Interviewer: Our target is a rhodanese domain-containing protein from Campylobacterota: MKKIIFIMMIGVSLMAQFKTISTSDVEQIVKDGKIAIIDIRRADEFKQYGTIKGSHKLTFFDSKGAYDIQKWMAKFTKIVKTKDTPFVLVCAHANRTKAVGRFLNENGYTNVQELDGGINYGWIDKGKKTVK

The starting binder is a nanobody: QVQLQESGGGLVQAGGSLKLSCTASGLSSNTVAMGWFRQIARKKREFVASIWIITDVTNYLDSVKGRFIISRDDAKNTLYLQMNSLKPEDTAVYYCAAKEGLGNLRTGEVKVYWGQGTQVTVSS

Here is the predicted structure of the unmutated complex.
């Protein structure tokens, strides 16, 4: 009941783009250094597994799955300055980034991207290096 | 506790205007969107308009675009729906709604709070 009503609340008046991009796409982004990579994992995950070089560490969900959208957005908008600025979201397995990416699309961000499979499947498991 | 209270409904002639208000209390910092829905007799509740709280992005049902304007006054915690060029087919109970959070990651469940509704009747 509630979920059905909110699907209709989104409408079609905004042409938002939410893309899943490949490991090789993110490698090029790292090489170019022009597009922000935002890692939304927890601090313990950064410590244990490292991050993709150049990533902004901006935890969204705590260990209990809780969040504060206004607080997170205040930090996010210092990194992604306009709604048309492209950026890449990263989490462990691309579940958290789907939730946050859809929210950002719905809020008018037009160039939202995520790494296919997240850092674990889409980077580490493919033999790519992380930094600590 | 989240409470939403609609007002401003009533009887109006076709072609007229009404402005609905929804006063909110108890909304958290995770409130992401507010909106208006309506229920026409013997039909399912349908989306009318929404506004995203952080970005002010608005969305409208196609049949009300250009006639209805959603807006907010943050200082008063109040959502508005200015309804212009009203038609008999706009006759319905209008509900205010607020969406909290992104939903539960494990279940997909999304929290929506509803007002009690206000009747709008458009006579020909």
């Amino acid at each position: 009941m509630k979920k059905i009503i909110f699907i209709m609340m989104i409408g079609v008046s905004l042409m938002a783009q939410f893309k899943t991009i490949s490991t090789s796409d993110v490698e090029q982004i790292v090489k170019d250094g022009k597009i922000a990579i935002i890692d939304i994992r927890r601090a313990d995950e950064f410590k244990q597994y490292g991050t993709i070089k150049g990533s902004h560490k901006l935890t969204f969900f705590d260990s209990k799955g809780a969040y504060d959208i206004q607080k997170w957005m205040a930090k996010f908008t210092k990194i992604v300055k306009t709604k048309d600025t492209p950026f890449v979201l990263v989490c462990a397995h691309a579940n958290r980034t789907k939730a946050v990416g859809r929210f950002l699309n719905e809020n008018g961000y037009t160039n939202v991207q995520e790494l296919d499979g997240g850092i674990n499947y889409g980077w580490i498991d493919k033999g790519k290096k992380t930094v600590k | 506790q989240v409470q939403l209270q609609e007002s401003g409904g009533g009887l109006v002639q076709a072609g007229g205007s009404l402005k609905l208000s929804c006063t909110a209390s108890g909304l958290s910092s995770n409130t992401v969107a507010m909106g208006w829905f309506r229920q026409i007799a013997r039909k399912k509740r349908e989306f009318v308009a929404s506004i995203w709280i952080i970005t002010d992005v608005t969305n409208y049902l196609d049949s009300v675009k250009g006639r209805f304007i959603i807006s907010r006054d943050d200082a008063k915690n109040t959502l508005y729906l200015q309804m212009n060029s009203l038609k008999p087919e706009d006759t319905a109970v209008y509900y205010c709604a607020a969406k909290e959070g992104l939903g539960n990651l494990r279940t997909g469940e999304v929290k929506v709070y509803w007002g009690q509704g206000t009747q709008v009747t458009v006579s020909s």

How does it sit?

Designer: These structures and binding effects are model predictions, so experiments might show something different. Numbering sequentially along each chain, the binder's Leu102 in CDR3 rests against the target's Phe60, Tyr67, Ile69 and Phe103. Our Asn30 in CDR1 hydrogen-bonds to the target backbone, and CDR2 reaches the target's Met73, Lys83, Glu106 and Asn107. The framework meets the target's hydrophobic N-terminal stretch.

Interviewer: Does G108Y in CDR3 cost us anything in binding?

Designer: Our Gly108 has no stable contact with the target. Yes, predicted binding falls relative to the parent, meaning the best design so far. The mutant can't be placed reliably, so the cause is unclear, and glycine stays.

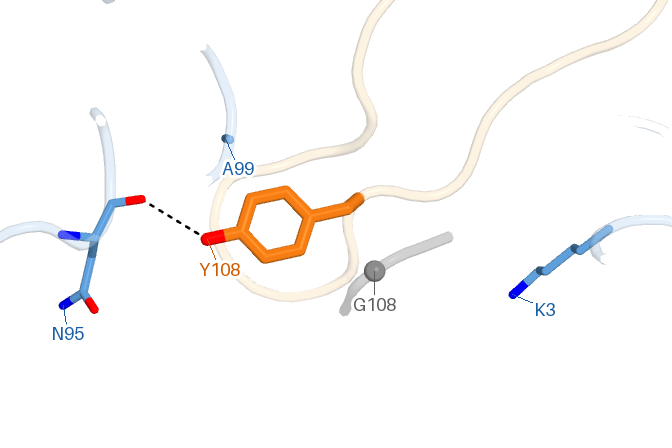
G108Y near target Lys3, Asn95 and Ala99, with the old residue gray, the new one orange and target residues blue. Dashes in these pictures mark polar contacts in a single prediction; the text goes by what most predictions agree on, which may be fewer bonds.

Interviewer: Our Trp52 in CDR2 lies against target Glu106 and Asn107, hydrogen-bonding to the glutamate's backbone. How's binding affected by W52N?

Designer: Negatively, in the prediction, and no dependable pose emerges. A small polar side chain may lack the nonpolar surface this position needs.

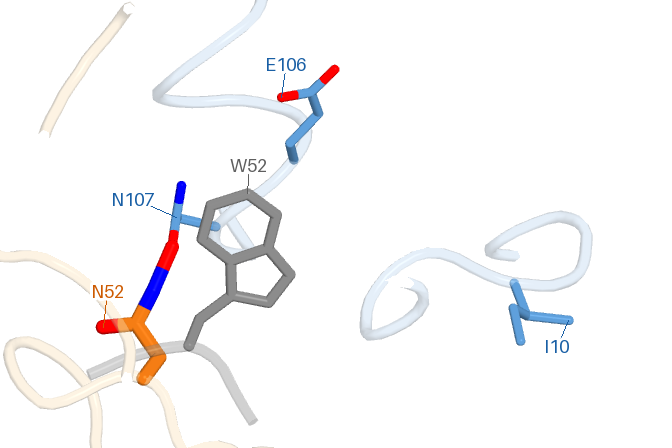
W52N with target Ile10, Glu106 and Asn107.

Interviewer: Would the G101L mutant bind better or worse than the parent?

Designer: Gly101 in CDR3 only grazes target Tyr67 and Ile69. The mutant is expected to bind worse. Its placement is uncertain, but leucine may crowd the loop or restrict a backbone shape that glycine allows.

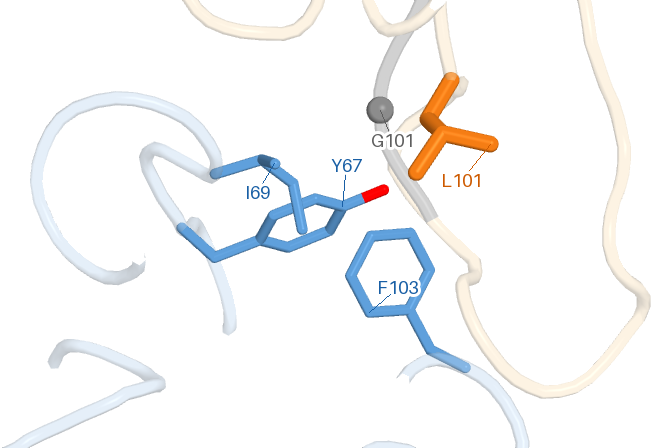
G101L beside target Tyr67, Ile69 and Phe103.

Interviewer: Does G35V with L102I strengthen or weaken the complex?

Designer: Our Gly35 brushes target Met9, while our Leu102 occupies the hydrophobic patch and hydrogen-bonds through its backbone to target Tyr67. The pair is predicted to do neither, so the parent stays. The pose shifts, and our Val35 has no lasting contact. Ile102 keeps leucine's partners and adds target Phe61, Ala99 and Val100. Extra contacts evidently needn't bring a gain, though the replacements could offset each other.

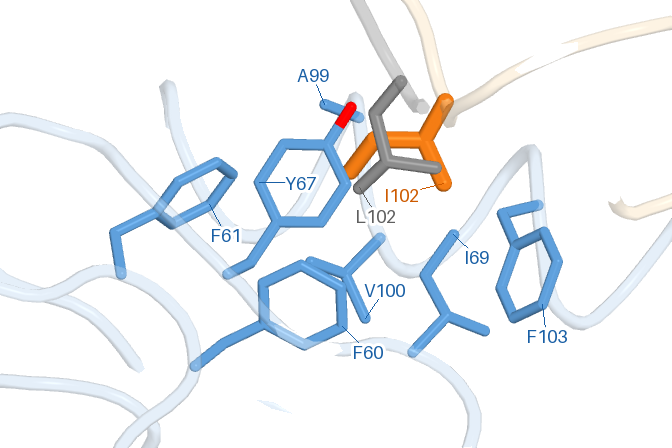
L102I among target Phe60, Phe61, Tyr67, Ile69, Ala99, Val100 and Phe103.

Interviewer: Thr55 in CDR2 touches target Lys83 and Asn107, hydrogen-bonding to the asparagine's backbone and side chain. Does T55S cost us anything?

Designer: No, it gains predicted binding and becomes the parent. Ser55 keeps contact and a hydrogen bond with target Asn107. Our Ile54 now reaches target Phe103, while our Trp114 leaves target Ile5. Dropping the methyl group may let CDR2 settle more comfortably.

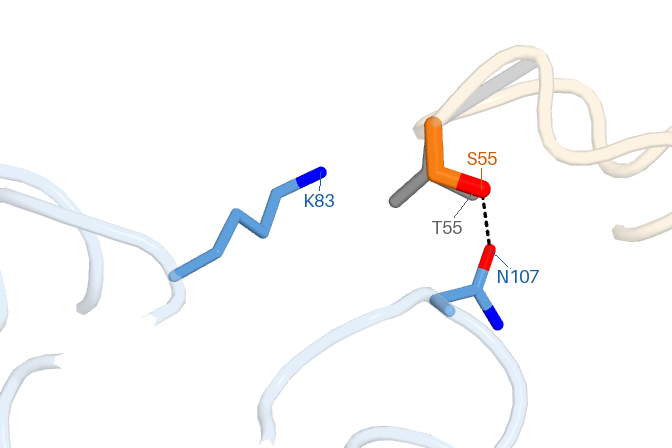
T55S with target Lys83 and Asn107.

Interviewer: How's binding affected by S29L in CDR1?

Designer: In this parent, Ser29 hydrogen-bonds to target Asp68 and touches target Gln70. Modelled binding suffers, with no trustworthy pose. Leucine has no hydroxyl to offer these polar neighbours, which may explain it.

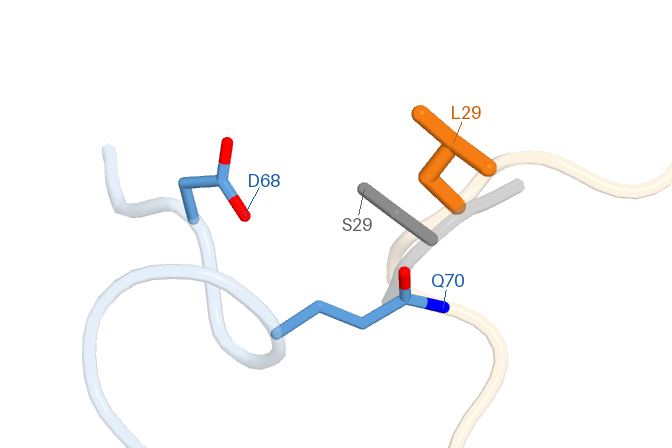
S29L beside target Asp68 and Gln70.

Interviewer: Would S29L combined with K111L bind better or worse than the parent?

Designer: That removes the same serine plus Lys111 in CDR3, which has no regular target partner. The prediction is far worse, and the mutant's position is unresolved. The larger drop suggests K111L adds harm in this combination, though the contacts don't say why.

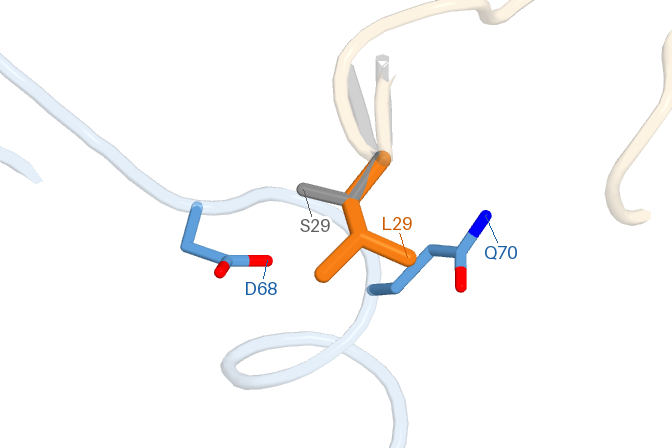
S29L in the double mutant, laid onto the parent's pose, with target Asp68 and Gln70.

Interviewer: Asn59 in CDR2 skims target Ile10, Gly11 and Val12. Does N59R strengthen or weaken the complex?

Designer: Neither, as computed, so we keep asparagine. The longer arginine reaches target Ser13 and Leu14, but those contacts seem to offer little net benefit.

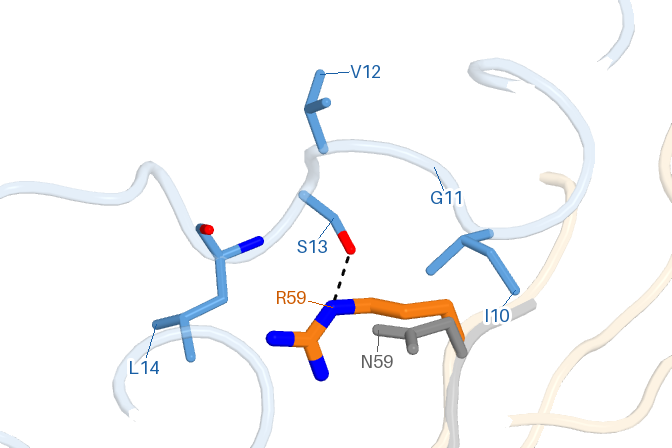
N59R along target Ile10 through Leu14.

Interviewer: Our Ser55 touches and hydrogen-bonds to target Asn107. Is there a cost to S55A?

Designer: Yes, a large predicted loss, with no reliable pose. Alanine removes just the hydroxyl, which serine and threonine share, so that group appears important in this parent.

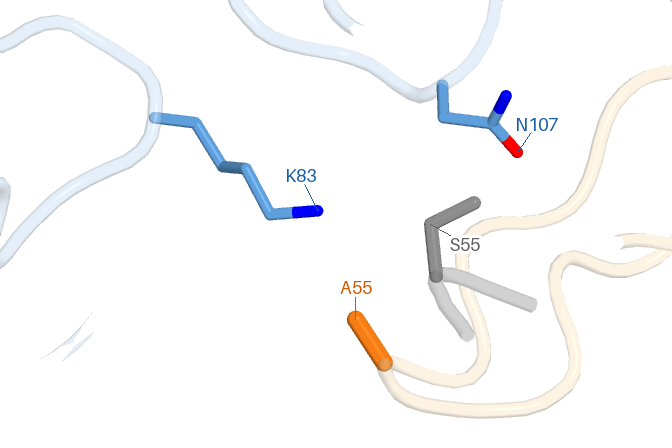
S55A with target Lys83 and Asn107.

Interviewer: What does K99L in CDR3 do to binding?

Designer: Lys99 touches target Phe6 in the starting design but has no consistent contact in this parent. Predicted binding drops sharply, and the mutant has no clear placement. The contacts don't explain it; perhaps lysine supports the loop's shape.

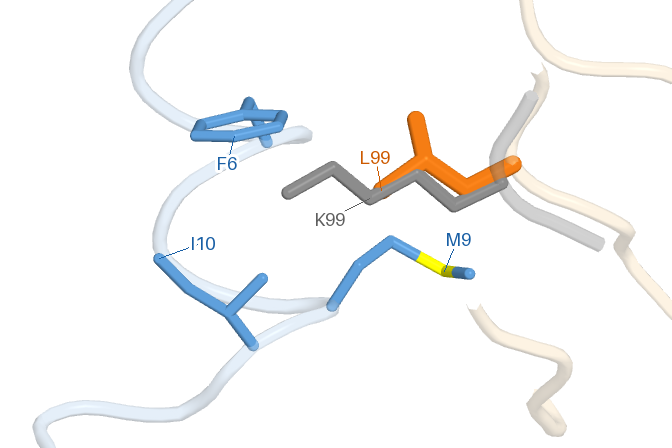
K99L near target Phe6, Met9 and Ile10.

Interviewer: Our Leu102 currently nestles against target Phe60, Tyr67, Ile69, Val100 and Phe103. Would L102D bind better or worse?

Designer: Far worse, by prediction, and no convincing complex emerges. Burying a charge among those greasy side chains is probably costly, whereas isoleucine, which appears tolerated, preserves the hydrophobic character.

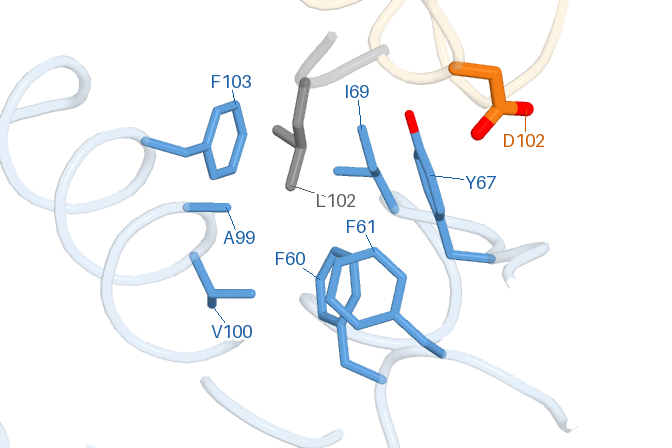
L102D laid onto the parent's pose, with target Phe60, Phe61, Tyr67, Ile69, Ala99, Val100 and Phe103.

Interviewer: Do N30Q and T58P together strengthen or weaken the complex?

Designer: Our Asn30 lies against target Tyr67 and Ile69 and hydrogen-bonds to their backbones, while Thr58 in CDR2 has no stable partner. The pair greatly weakens the modelled complex, leaving its geometry uncertain. Glutamine may be too long for those bonds, or proline may distort our backbone. We can't separate the two.

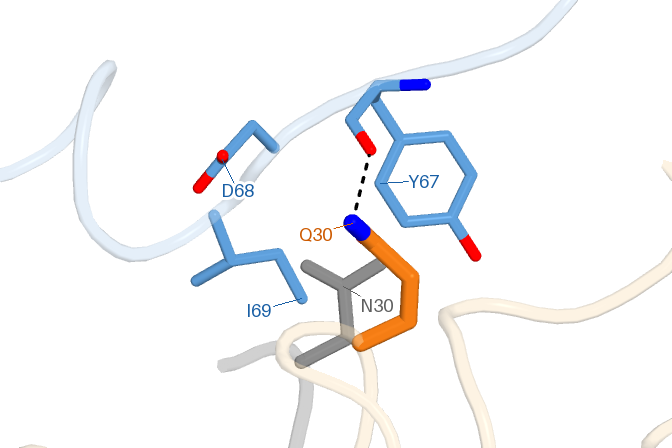
N30Q beside target Tyr67, Asp68 and Ile69.

Interviewer: In CDR3, Asn104 makes no sustained contact and Val112 just grazes target Ile4. Does N104G with V112I cost us anything?

Designer: Yes, predicted binding is weaker, so the parent still carries only T55S. Neither new residue engages the target consistently, the pose moves, and our Leu102 loses target Val100. The effect may be indirect, through loop shape, and could come from either replacement.

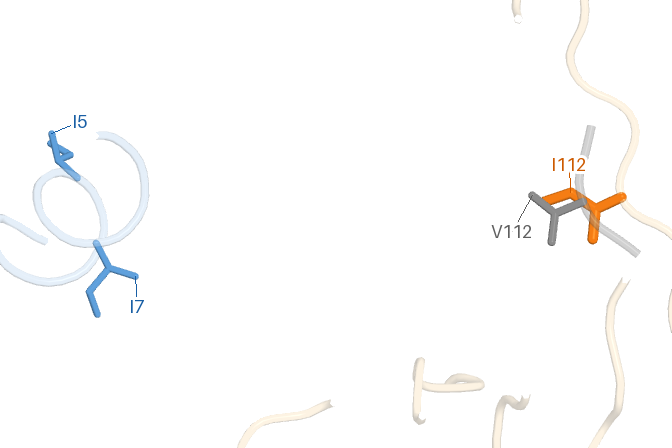
V112I near target Ile5 and Ile7.

Interviewer: Ile54 in CDR2 rests on target Met73 and Phe103. How's binding affected by I54Y?

Designer: Positively, in the prediction, and this becomes the parent. Tyr54 keeps both partners, adds target Ile69 and Asn107, and hydrogen-bonds through its backbone to target Lys83. The ring probably covers this largely hydrophobic surface more fully. Our Ser29 gains a backbone bond with target Gln70, our Val32 meets target Ile69, and our Leu102 trades target Val100 for Phe61. Meanwhile, our Trp52 loses a contact with target Phe103, and our Ser55 loses its bond to target Asn107, so that bond isn't always required.

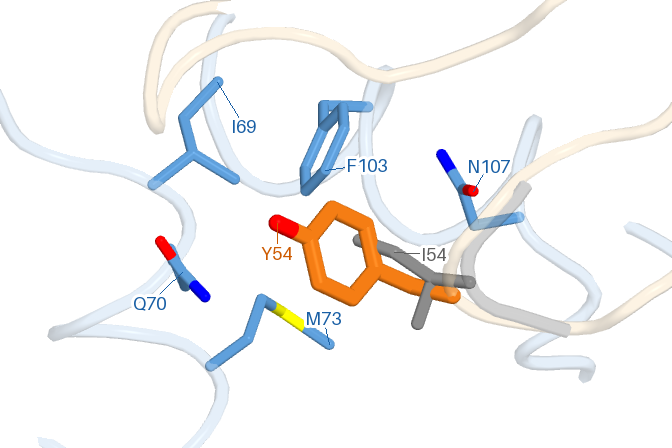
I54Y among target Ile69, Gln70, Met73, Phe103 and Asn107.

Interviewer: Our Trp52 still leans on target Glu106 and Asn107. Would W52L bind better or worse than this parent?

Designer: It's expected to bind better, and we carry it forward. Leu52 only brushes those residues. The pose shifts, and our Val32, Lys99 and Leu102 lose target Ile69, Phe6 and Phe61, respectively, so contacts don't explain the gain. Given asparagine's result in an earlier parent, this position may prefer a nonpolar side chain without needing tryptophan's bulk.

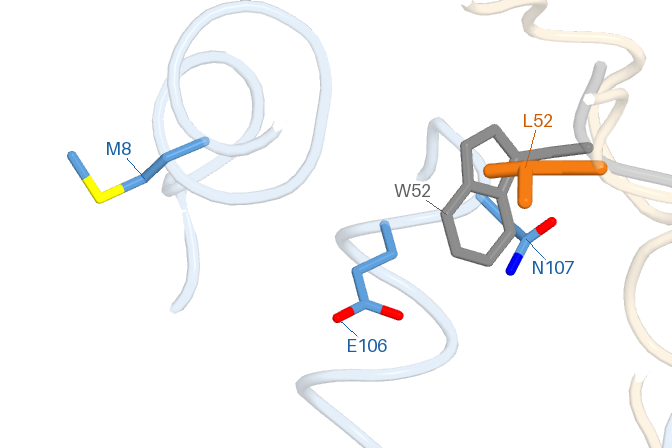
W52L with target Met8, Glu106 and Asn107.

Interviewer: Does V57K with L105A strengthen or weaken the complex?

Designer: Val57 in CDR2 has no persistent contact, and Leu105 in CDR3 touches target Ala99. The pair strengthens the predicted complex, and both are kept. The binder repositions, with Lys57 lightly touching target Glu106 and Ala105 grazing target Arg102. Charge attraction or reduced crowding might help, but neither replacement can be credited alone.

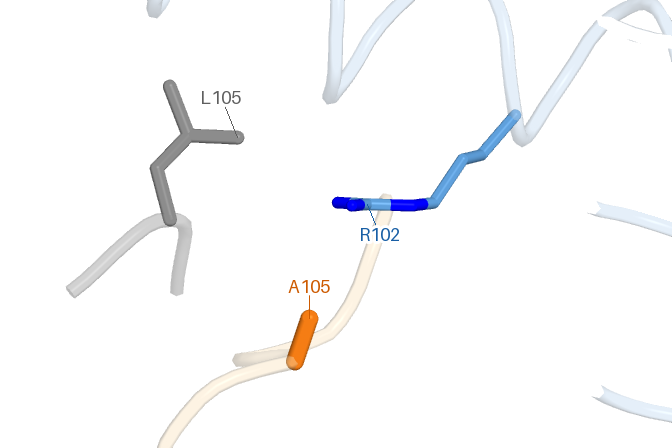
L105A near target Arg102, with the old binder laid onto the new pose.

Interviewer: Which design comes out best overall?

Designer: The one carrying W52L, I54Y, T55S, V57K and L105A. It has a confidently modelled interface and is predicted to bind far better than the start: QVQLQESGGGLVQAGGSLKLSCTASGLSSNTVAMGWFRQIARKKREFVASILIYSDKTNYLDSVKGRFIISRDDAKNTLYLQMNSLKPEDTAVYYCAAKEGLGNARTGEVKVYWGQGTQVTVSS

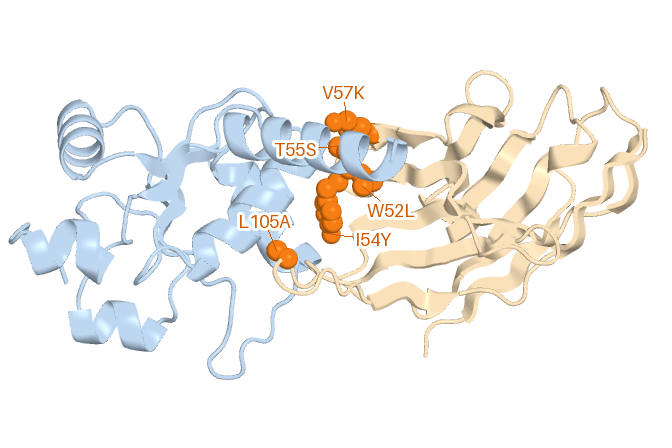
The final complex, with the target pale blue, the binder pale orange and side chains that differ from the start as orange spheres.

Interviewer: So what does this target want from a binder?

Designer: The predictions favor hydrophobic coverage around the target's Ile69 and Phe103. On the binder, that means an aliphatic side chain like Leu102, an aromatic one like Tyr54, and Val32 alongside. They also favor short polar residues nearby: our Ser29 bonding to target Asp68 and Gln70, our Asn30 to the backbone of target Tyr67 and Ile69, and our Ser55 sitting against target Asn107. Leucine suits binder position 52, while Lys57 and Ala105 are supported only as a pair.

They argue against putting aspartate at binder position 102 or asparagine at 52, stripping the hydroxyl from 29 or 55, adding bulk at Gly101 or Gly108, and swapping Lys99 for leucine. Even binder residues with little direct contact can matter to predicted binding.